# Interface mutations in a minibinder against a bacterial ASCH domain

The target was a bacterial ASCH domain-containing protein. Its binding site combined an N-terminal strand with loops rich in arginine and lysine, and the binder was a miniprotein of 91 residues.

Target sequence: MVAYNFKKQFVPLIEAGLKRQTIRAPRKRHTKPGEAIQLYTGMRTRACRKLVNPDPICISVEPLLMNDELGIKLDDRWLSQNALETLAVADGFSDWESCSRFFETVHGLPFQGVLIKWEPQEDNQ

Starting binder: QEERERERREIYTFLYRLARGNPDNPYMQALNNYFLAKGGEFEEIMAAIEAGELDEEEDEYDEFELDAENLEEYGFTPEDAALIVAALASI

All structures and binding effects were computed, and none has been tested experimentally. Target residues are labelled as such, and all others belong to the binder. Each candidate was built from, and compared with, the best design so far, termed the incumbent.

## D to Y at position 55 and F to E at position 64

This candidate was predicted to bind far worse, with no reliable pose. Loop residue D55 had formed a salt bridge with target R46, while strand residue F64 had packed against target M43 and R44. Removing a complementary charge and burying a new one could each have been costly.

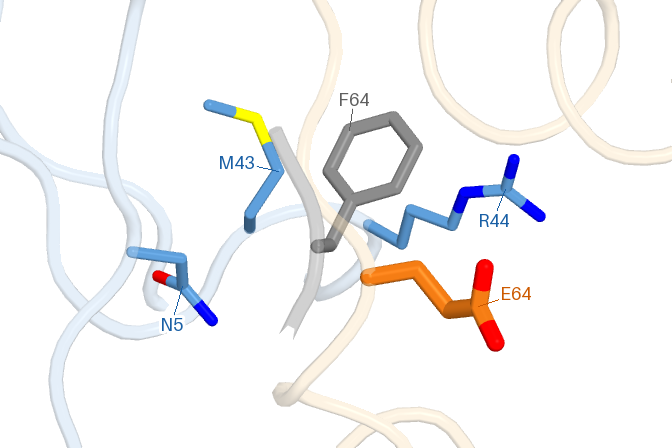
F to E at position 64 near target N5, M43 and R44, with old side chains gray, new ones orange and target residues blue throughout the close-ups. Only one of the repeated predictions is pictured each time, with dashes for its possible hydrogen bonds; the text goes by what most predictions agree on, which may be fewer bonds.

## E to K at position 65 and E to V at position 69

These mutations appeared to compromise modelled binding severely, leaving the pose uncertain. Strand residue E65 had paired with target R24 and R27, and helical E69 with target R29. Reversing one charge and removing the other probably suited this basic patch poorly.

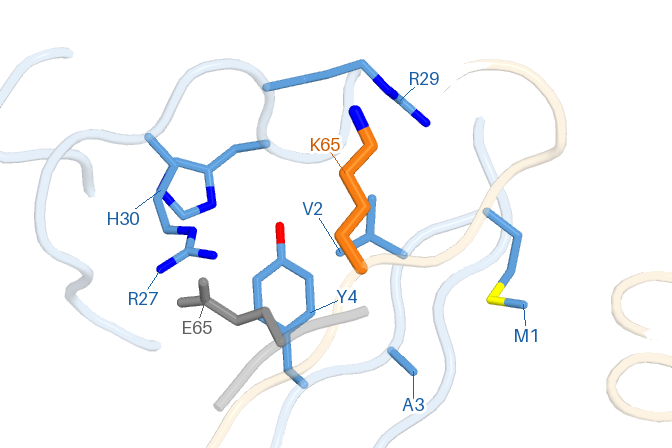
E to K at position 65, overlaid on the earlier pose, near target Y4, R27 and R29.

## D to Y at position 67 and I to E at position 91

This pair greatly impaired predicted binding, and no dependable complex emerged. Loop residue D67 had formed a salt bridge with target R29, which tyrosine cannot reproduce. Terminal I91 had rested against target K50, but the chance of a new charge pair there did not rescue the candidate.

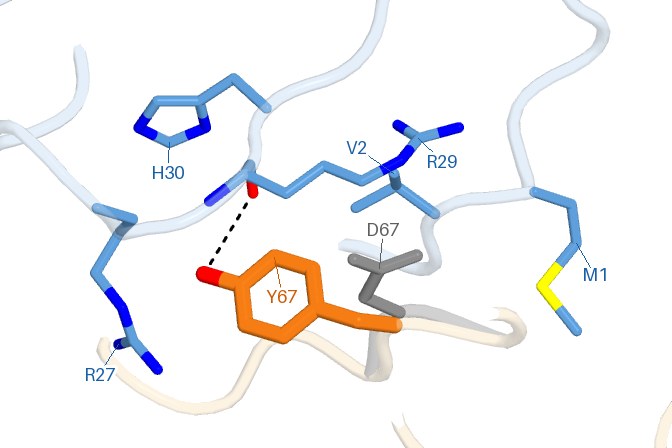
D to Y at position 67 near target M1, V2 and R29.

## F to L at position 14, E to Q at position 73 and L to I at position 88

The expectation was much weaker binding, without a trustworthy pose. F14, in the first helix, had packed against target Y40, M43 and C48, a patch that leucine might fill less completely. Glutamine removed the charge facing target K28, and isoleucine reshaped the side chain against target M1.

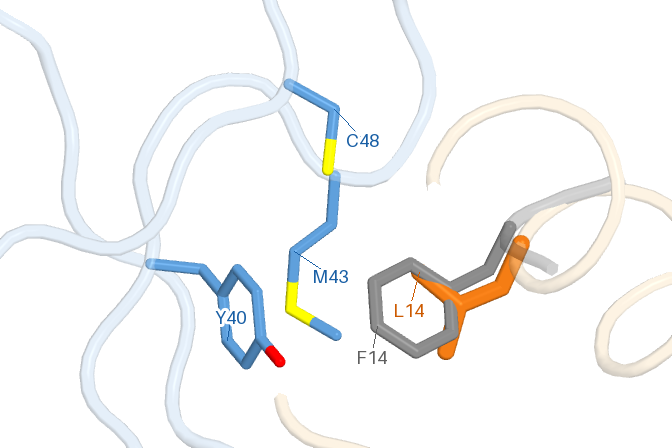
F to L at position 14 near target Y40, M43 and C48.

## L to F at position 18, E to D at position 58 and D to T at position 67

Set against the incumbent, this candidate was a far weaker predicted binder and could not be placed reliably. Phenylalanine added bulk where L18 had met target Y40, aspartate shortened a hydrogen-bonding partner of target N5, and threonine removed the charge facing target R29. Their contributions could not be separated.

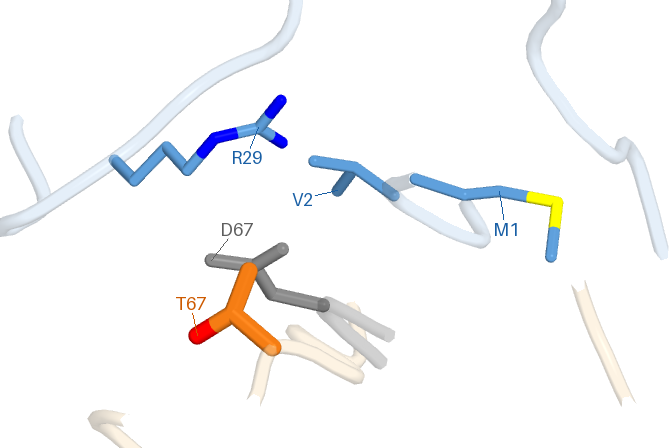
D to T at position 67 near target M1, V2 and R29.

## T to I at position 13 and I to V at position 91

Predicted binding improved greatly, and this candidate became the incumbent. I13, in the first helix, packed against target R44 as threonine had, perhaps covering the arginine's aliphatic stem better. V91 replaced packing against target K50 with a backbone hydrogen bond, while E58 lost its bond to target N5. Neither mutation was tested alone.

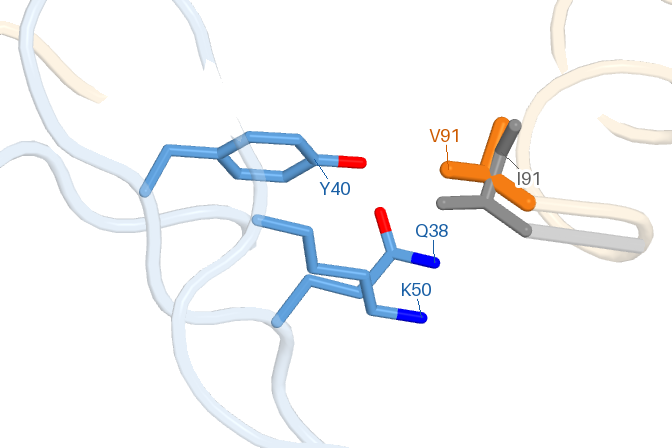
I to V at position 91 near target Q38, Y40 and K50.

## F to Y at position 14 and R to E at position 17

These mutations appeared to undermine computed binding severely, and the pose was unresolved. Tyrosine introduced a hydroxyl into the largely nonpolar patch under F14. Helical R17 had lain across target R44, T45, R46 and C48, a surface that glutamate might cover poorly despite its complementary charge.

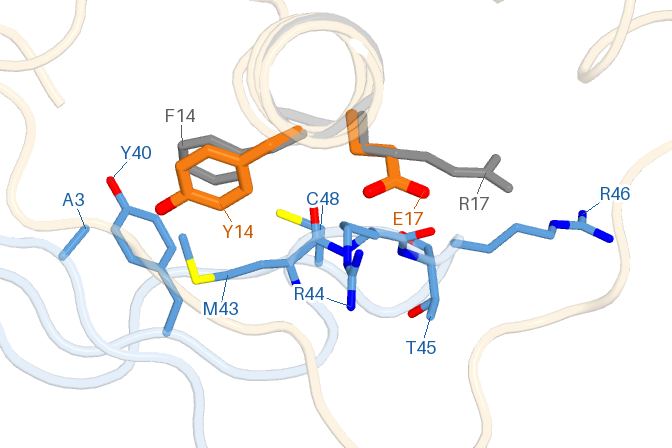
F to Y at position 14 and R to E at position 17, overlaid on the earlier pose, near target Y40, M43, R44 and R46.

## F to D at position 64, E to Y at position 69 and L to S at position 88

This combination sharply reduced predicted binding and gave no credible pose. Small polar residues replaced F64 against target M43 and R44 and helical L88 against target M1, probably sacrificing packing. Tyrosine also removed the acid paired with target R29.

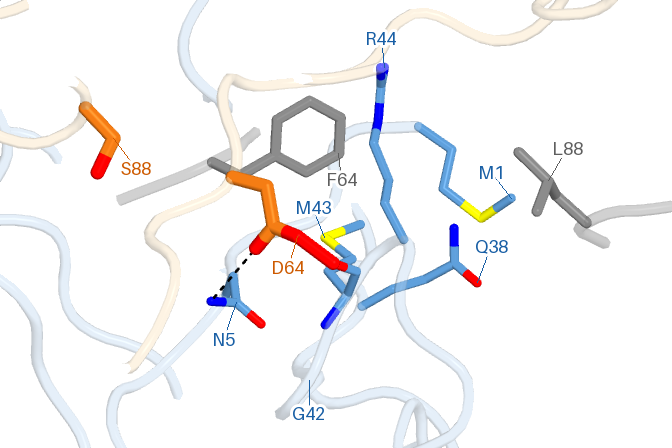
F to D at position 64 and L to S at position 88, with target M1, Q38, M43 and R44.

## L to K at position 18 and E to A at position 65

Binding was expected to weaken, and the pose shifted. K18 hydrogen-bonded to target Y40 but lost leucine's contact with target C48 and placed a positive charge near target K50. A65 touched target R29, giving up the salt bridges to target R24 and R27. E10 and I13 also stopped packing against target R44.

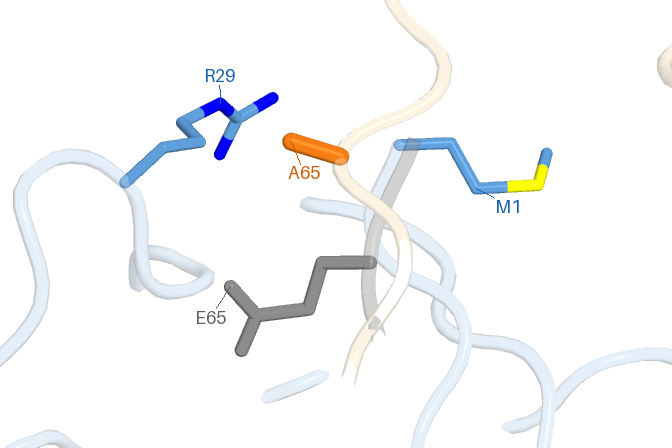
E to A at position 65 near target M1 and R29, with the old binder overlaid on the new pose.

## D to Q at position 62, N to S at position 70 and A to K at position 86

This candidate was a stronger predicted binder than the incumbent and replaced it. Strand residue D62 had only grazed the target, whereas Q62 made backbone hydrogen bonds with target N5 and R24 and packed against target R44. The pose shifted, with Q62 taking over from F64 as the strand partner of target N5. Helical S70 and K86 made little or no contact, so Q62 was the plausible but unproven contributor.

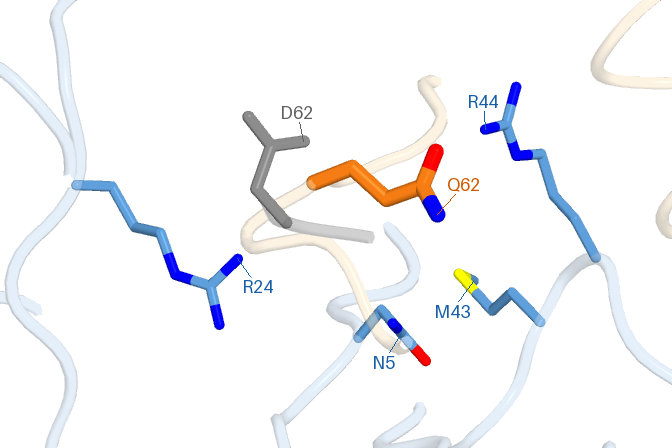
D to Q at position 62 near target N5, R24 and R44, with the old binder overlaid on the new pose.

## R to Y at position 17, D to E at position 55 and E to M at position 56

Modelled binding improved, and all three mutations were carried forward. Y17 kept contact with target R44, T45 and R46 without arginine's positive charge, which may have offset a lost hydrogen bond to the backbone of target R44. F64 regained packing against that residue. Neither E55 nor M56 made steady contact, so the gain came despite losing the salt bridge from E56 to target R46.

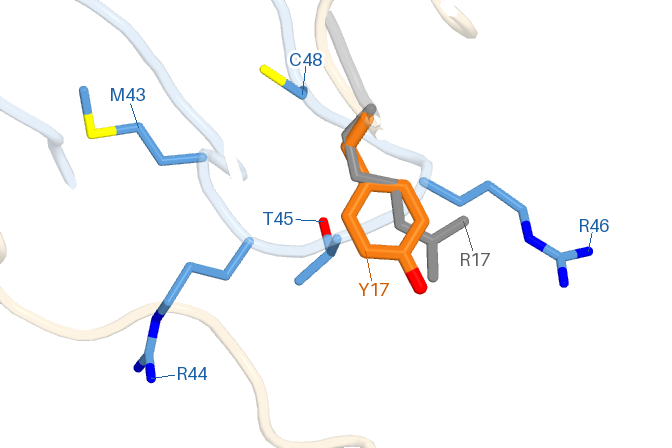
R to Y at position 17 near target R44, T45 and R46.

## R to A at position 20, M to L at position 46 and L to F at position 66

These mutations appeared to damage predicted binding badly. A20 lost both packing and a like-charge approach to target R46, and L46 remained away from the interface. In its loop, F66 extended leucine's contact with target M1 to target V2, A3 and Q38. However, E7, E63 and E65 lost contacts with target R24 or R27, suggesting that the larger ring disturbed the fit.

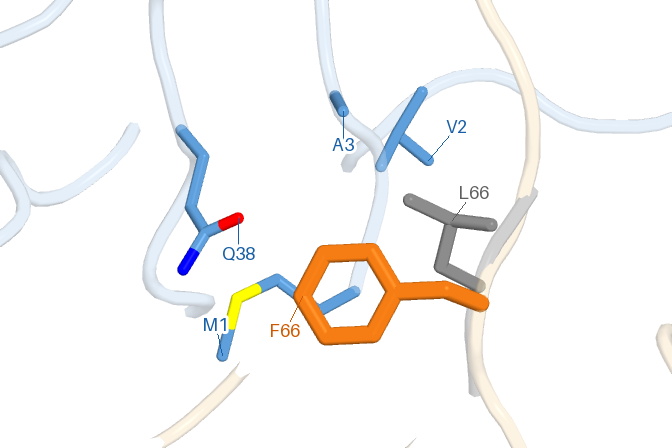
L to F at position 66 near target M1, V2, A3 and Q38.

## E to F at position 60, Y to F at position 61 and D to E at position 67

This set of loop mutations greatly impaired computed binding. F60 lost the backbone hydrogen bond to target N5. F61 stayed against target R24, F102 and F103 but exchanged target F10 for target V106. E67 kept the salt bridge to target R29, yet lost backbone pairing with target M1 and approached the like-charged target E35. Both ends of the strand may therefore have loosened.

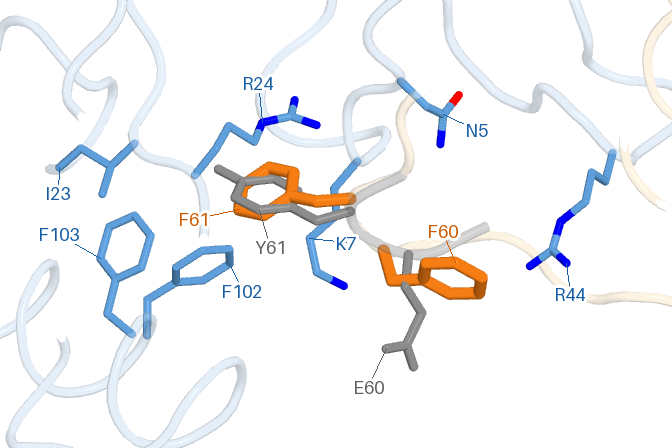
E to F at position 60 and Y to F at position 61 near target N5, K7, R24, F102 and F103.

## I to Q at position 13, D to R at position 59 and S to W at position 70

Much weaker binding was expected, although Q13 added a hydrogen bond to target R44 and W70 packed against target K28 and R29. Loop residue D59 had bonded to the backbone of target G42, whereas R59 brought a probably unfavorable positive charge near target R44. E60 and E65 also lost hydrogen bonds to the target.

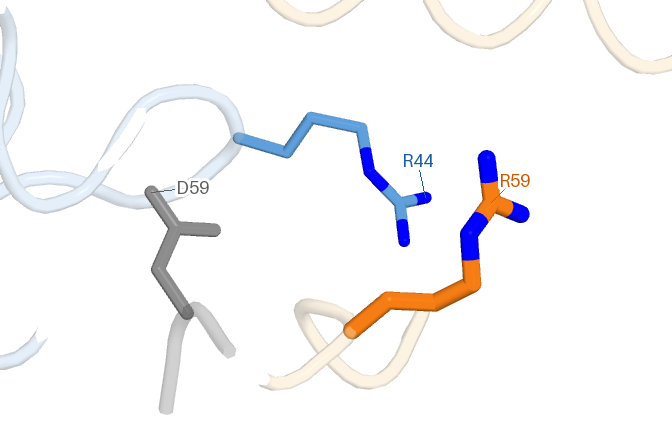
D to R at position 59 near target R44, with the old binder overlaid on the new pose.

## E to Y at position 7, Y to E at position 17 and D to V at position 59

Relative to the incumbent, this candidate was a much poorer predicted binder. Y7, in the first helix, reduced a salt bridge with target R27 to a hydrogen bond. E17 no longer packed against target R44, consistent with a need for a larger side chain. V59 exchanged the bond to target G42 for a backbone bond to target N5.

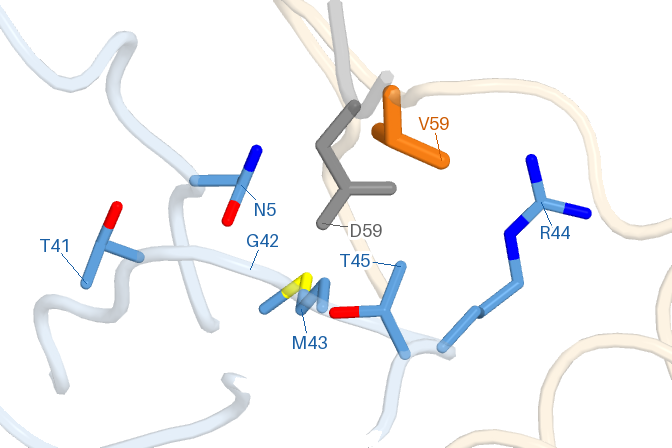
D to V at position 59 near target N5, G42 and R44.

## I to Y at position 13 and Q to L at position 62

Predicted binding worsened. Y13 lost isoleucine's packing against target R44 and only brushed target M43. L62 preserved both backbone bonds and added packing against target N5 and R44, making position 13 the likelier cause, although Y61 and E63 also lost contacts.

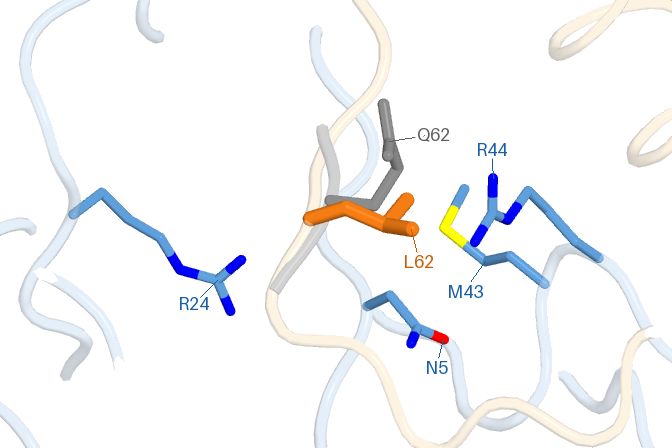
Q to L at position 62 near target N5, R24 and R44.

## L to M at position 18 and V to Y at position 91

These mutations appeared to weaken modelled binding greatly. M18 retained contact with target Y40 and C48, and Y91 still packed against target K50 while its backbone bond moved to target N53. These modest changes did not explain the large decline, though E7, Y61 and E63 lost contacts elsewhere.

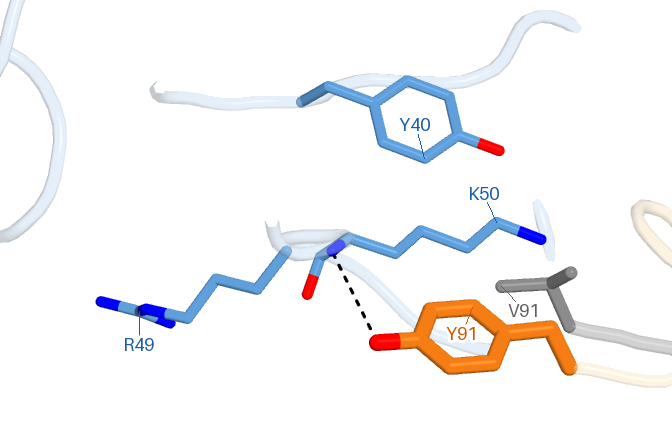
V to Y at position 91 near target Y40, R49 and K50.

## D to E at position 59, F to L at position 64 and L to Q at position 88

This combination severely impaired predicted binding and left no reliable pose. Glutamate lengthened the side chain that had bonded to target G42, leucine removed the ring against target M43 and R44, and glutamine made the contact with target M1 polar. Any of these could have contributed.

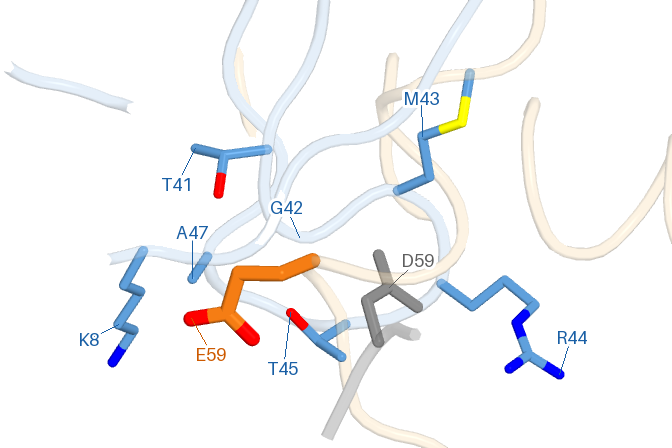
D to E at position 59, overlaid on the earlier pose, near target K8, G42 and R44.

## E to G at position 10, F to I at position 64 and E to I at position 73

Binding was expected to weaken. G10, in the first helix, lost the salt bridge and packing with target R44. I64 kept backbone pairing with target A3 and contact with target M43 but no longer reached target R44. I73 lost the salt bridge to target K28.

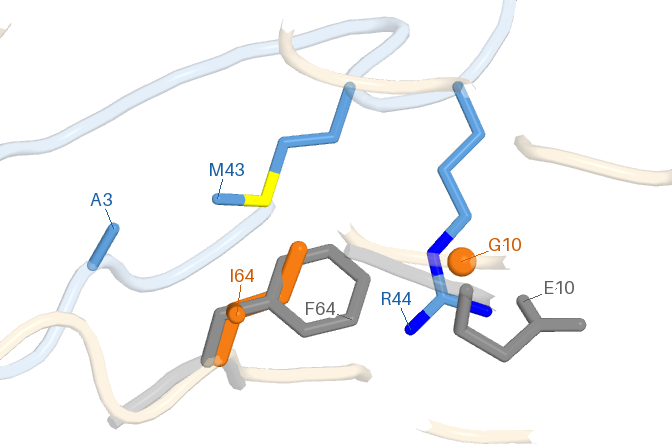
E to G at position 10 and F to I at position 64 near target A3, M43 and R44.

## The final design and what the predictions favored

The best design carried I13, Y17, E55, M56, Q62, S70, K86 and V91. It was predicted to bind far better than the starting design, with a confidently modelled interface.

Final binder: QEERERERREIYIFLYYLARGNPDNPYMQALNNYFLAKGGEFEEIMAAIEAGELEMEEDEYQEFELDAESLEEYGFTPEDAALIVKALASV

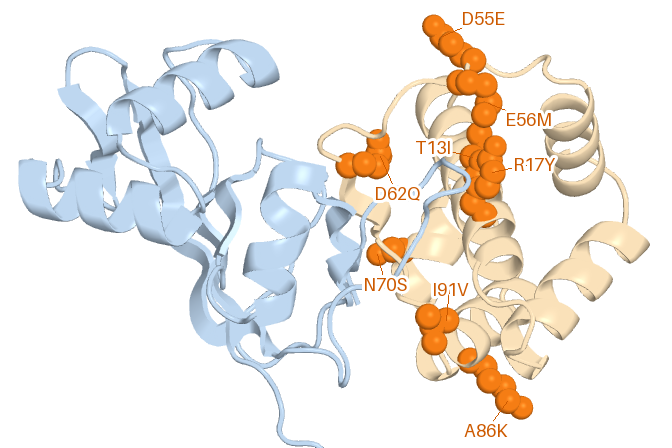
The final complex, with the target pale blue, the binder pale orange and side chains that differ from the start as orange spheres.

Because mutations were always combined, preferences at single positions remained inferences. The predictions favored a strand and adjoining loop whose backbone paired with target N5, A3 and M1 through Q62, F64, L66 and D67. They also favored nonpolar or aromatic cover for target Y40, M43, R44 and C48, supplied by I13, F14, Y17, L18 and F64. Y61 lay against the target's phenylalanines, L88 against target M1, and the compact V91 against target K50.

Around this core, the models favored acids facing basic residues: E10 at target R44, E7, E63 and E65 at target R27, D67 at target R29, and E73 at target K28. The short D59 side chain suited the backbone of target G42.

The predictions argued against replacing F14 or F64, removing these acids, introducing positive charge at positions 18, 59 or 65, and placing glutamate at position 17. Larger aromatics at positions 13, 66 and 91 also accompanied predicted losses, even where they added local contacts.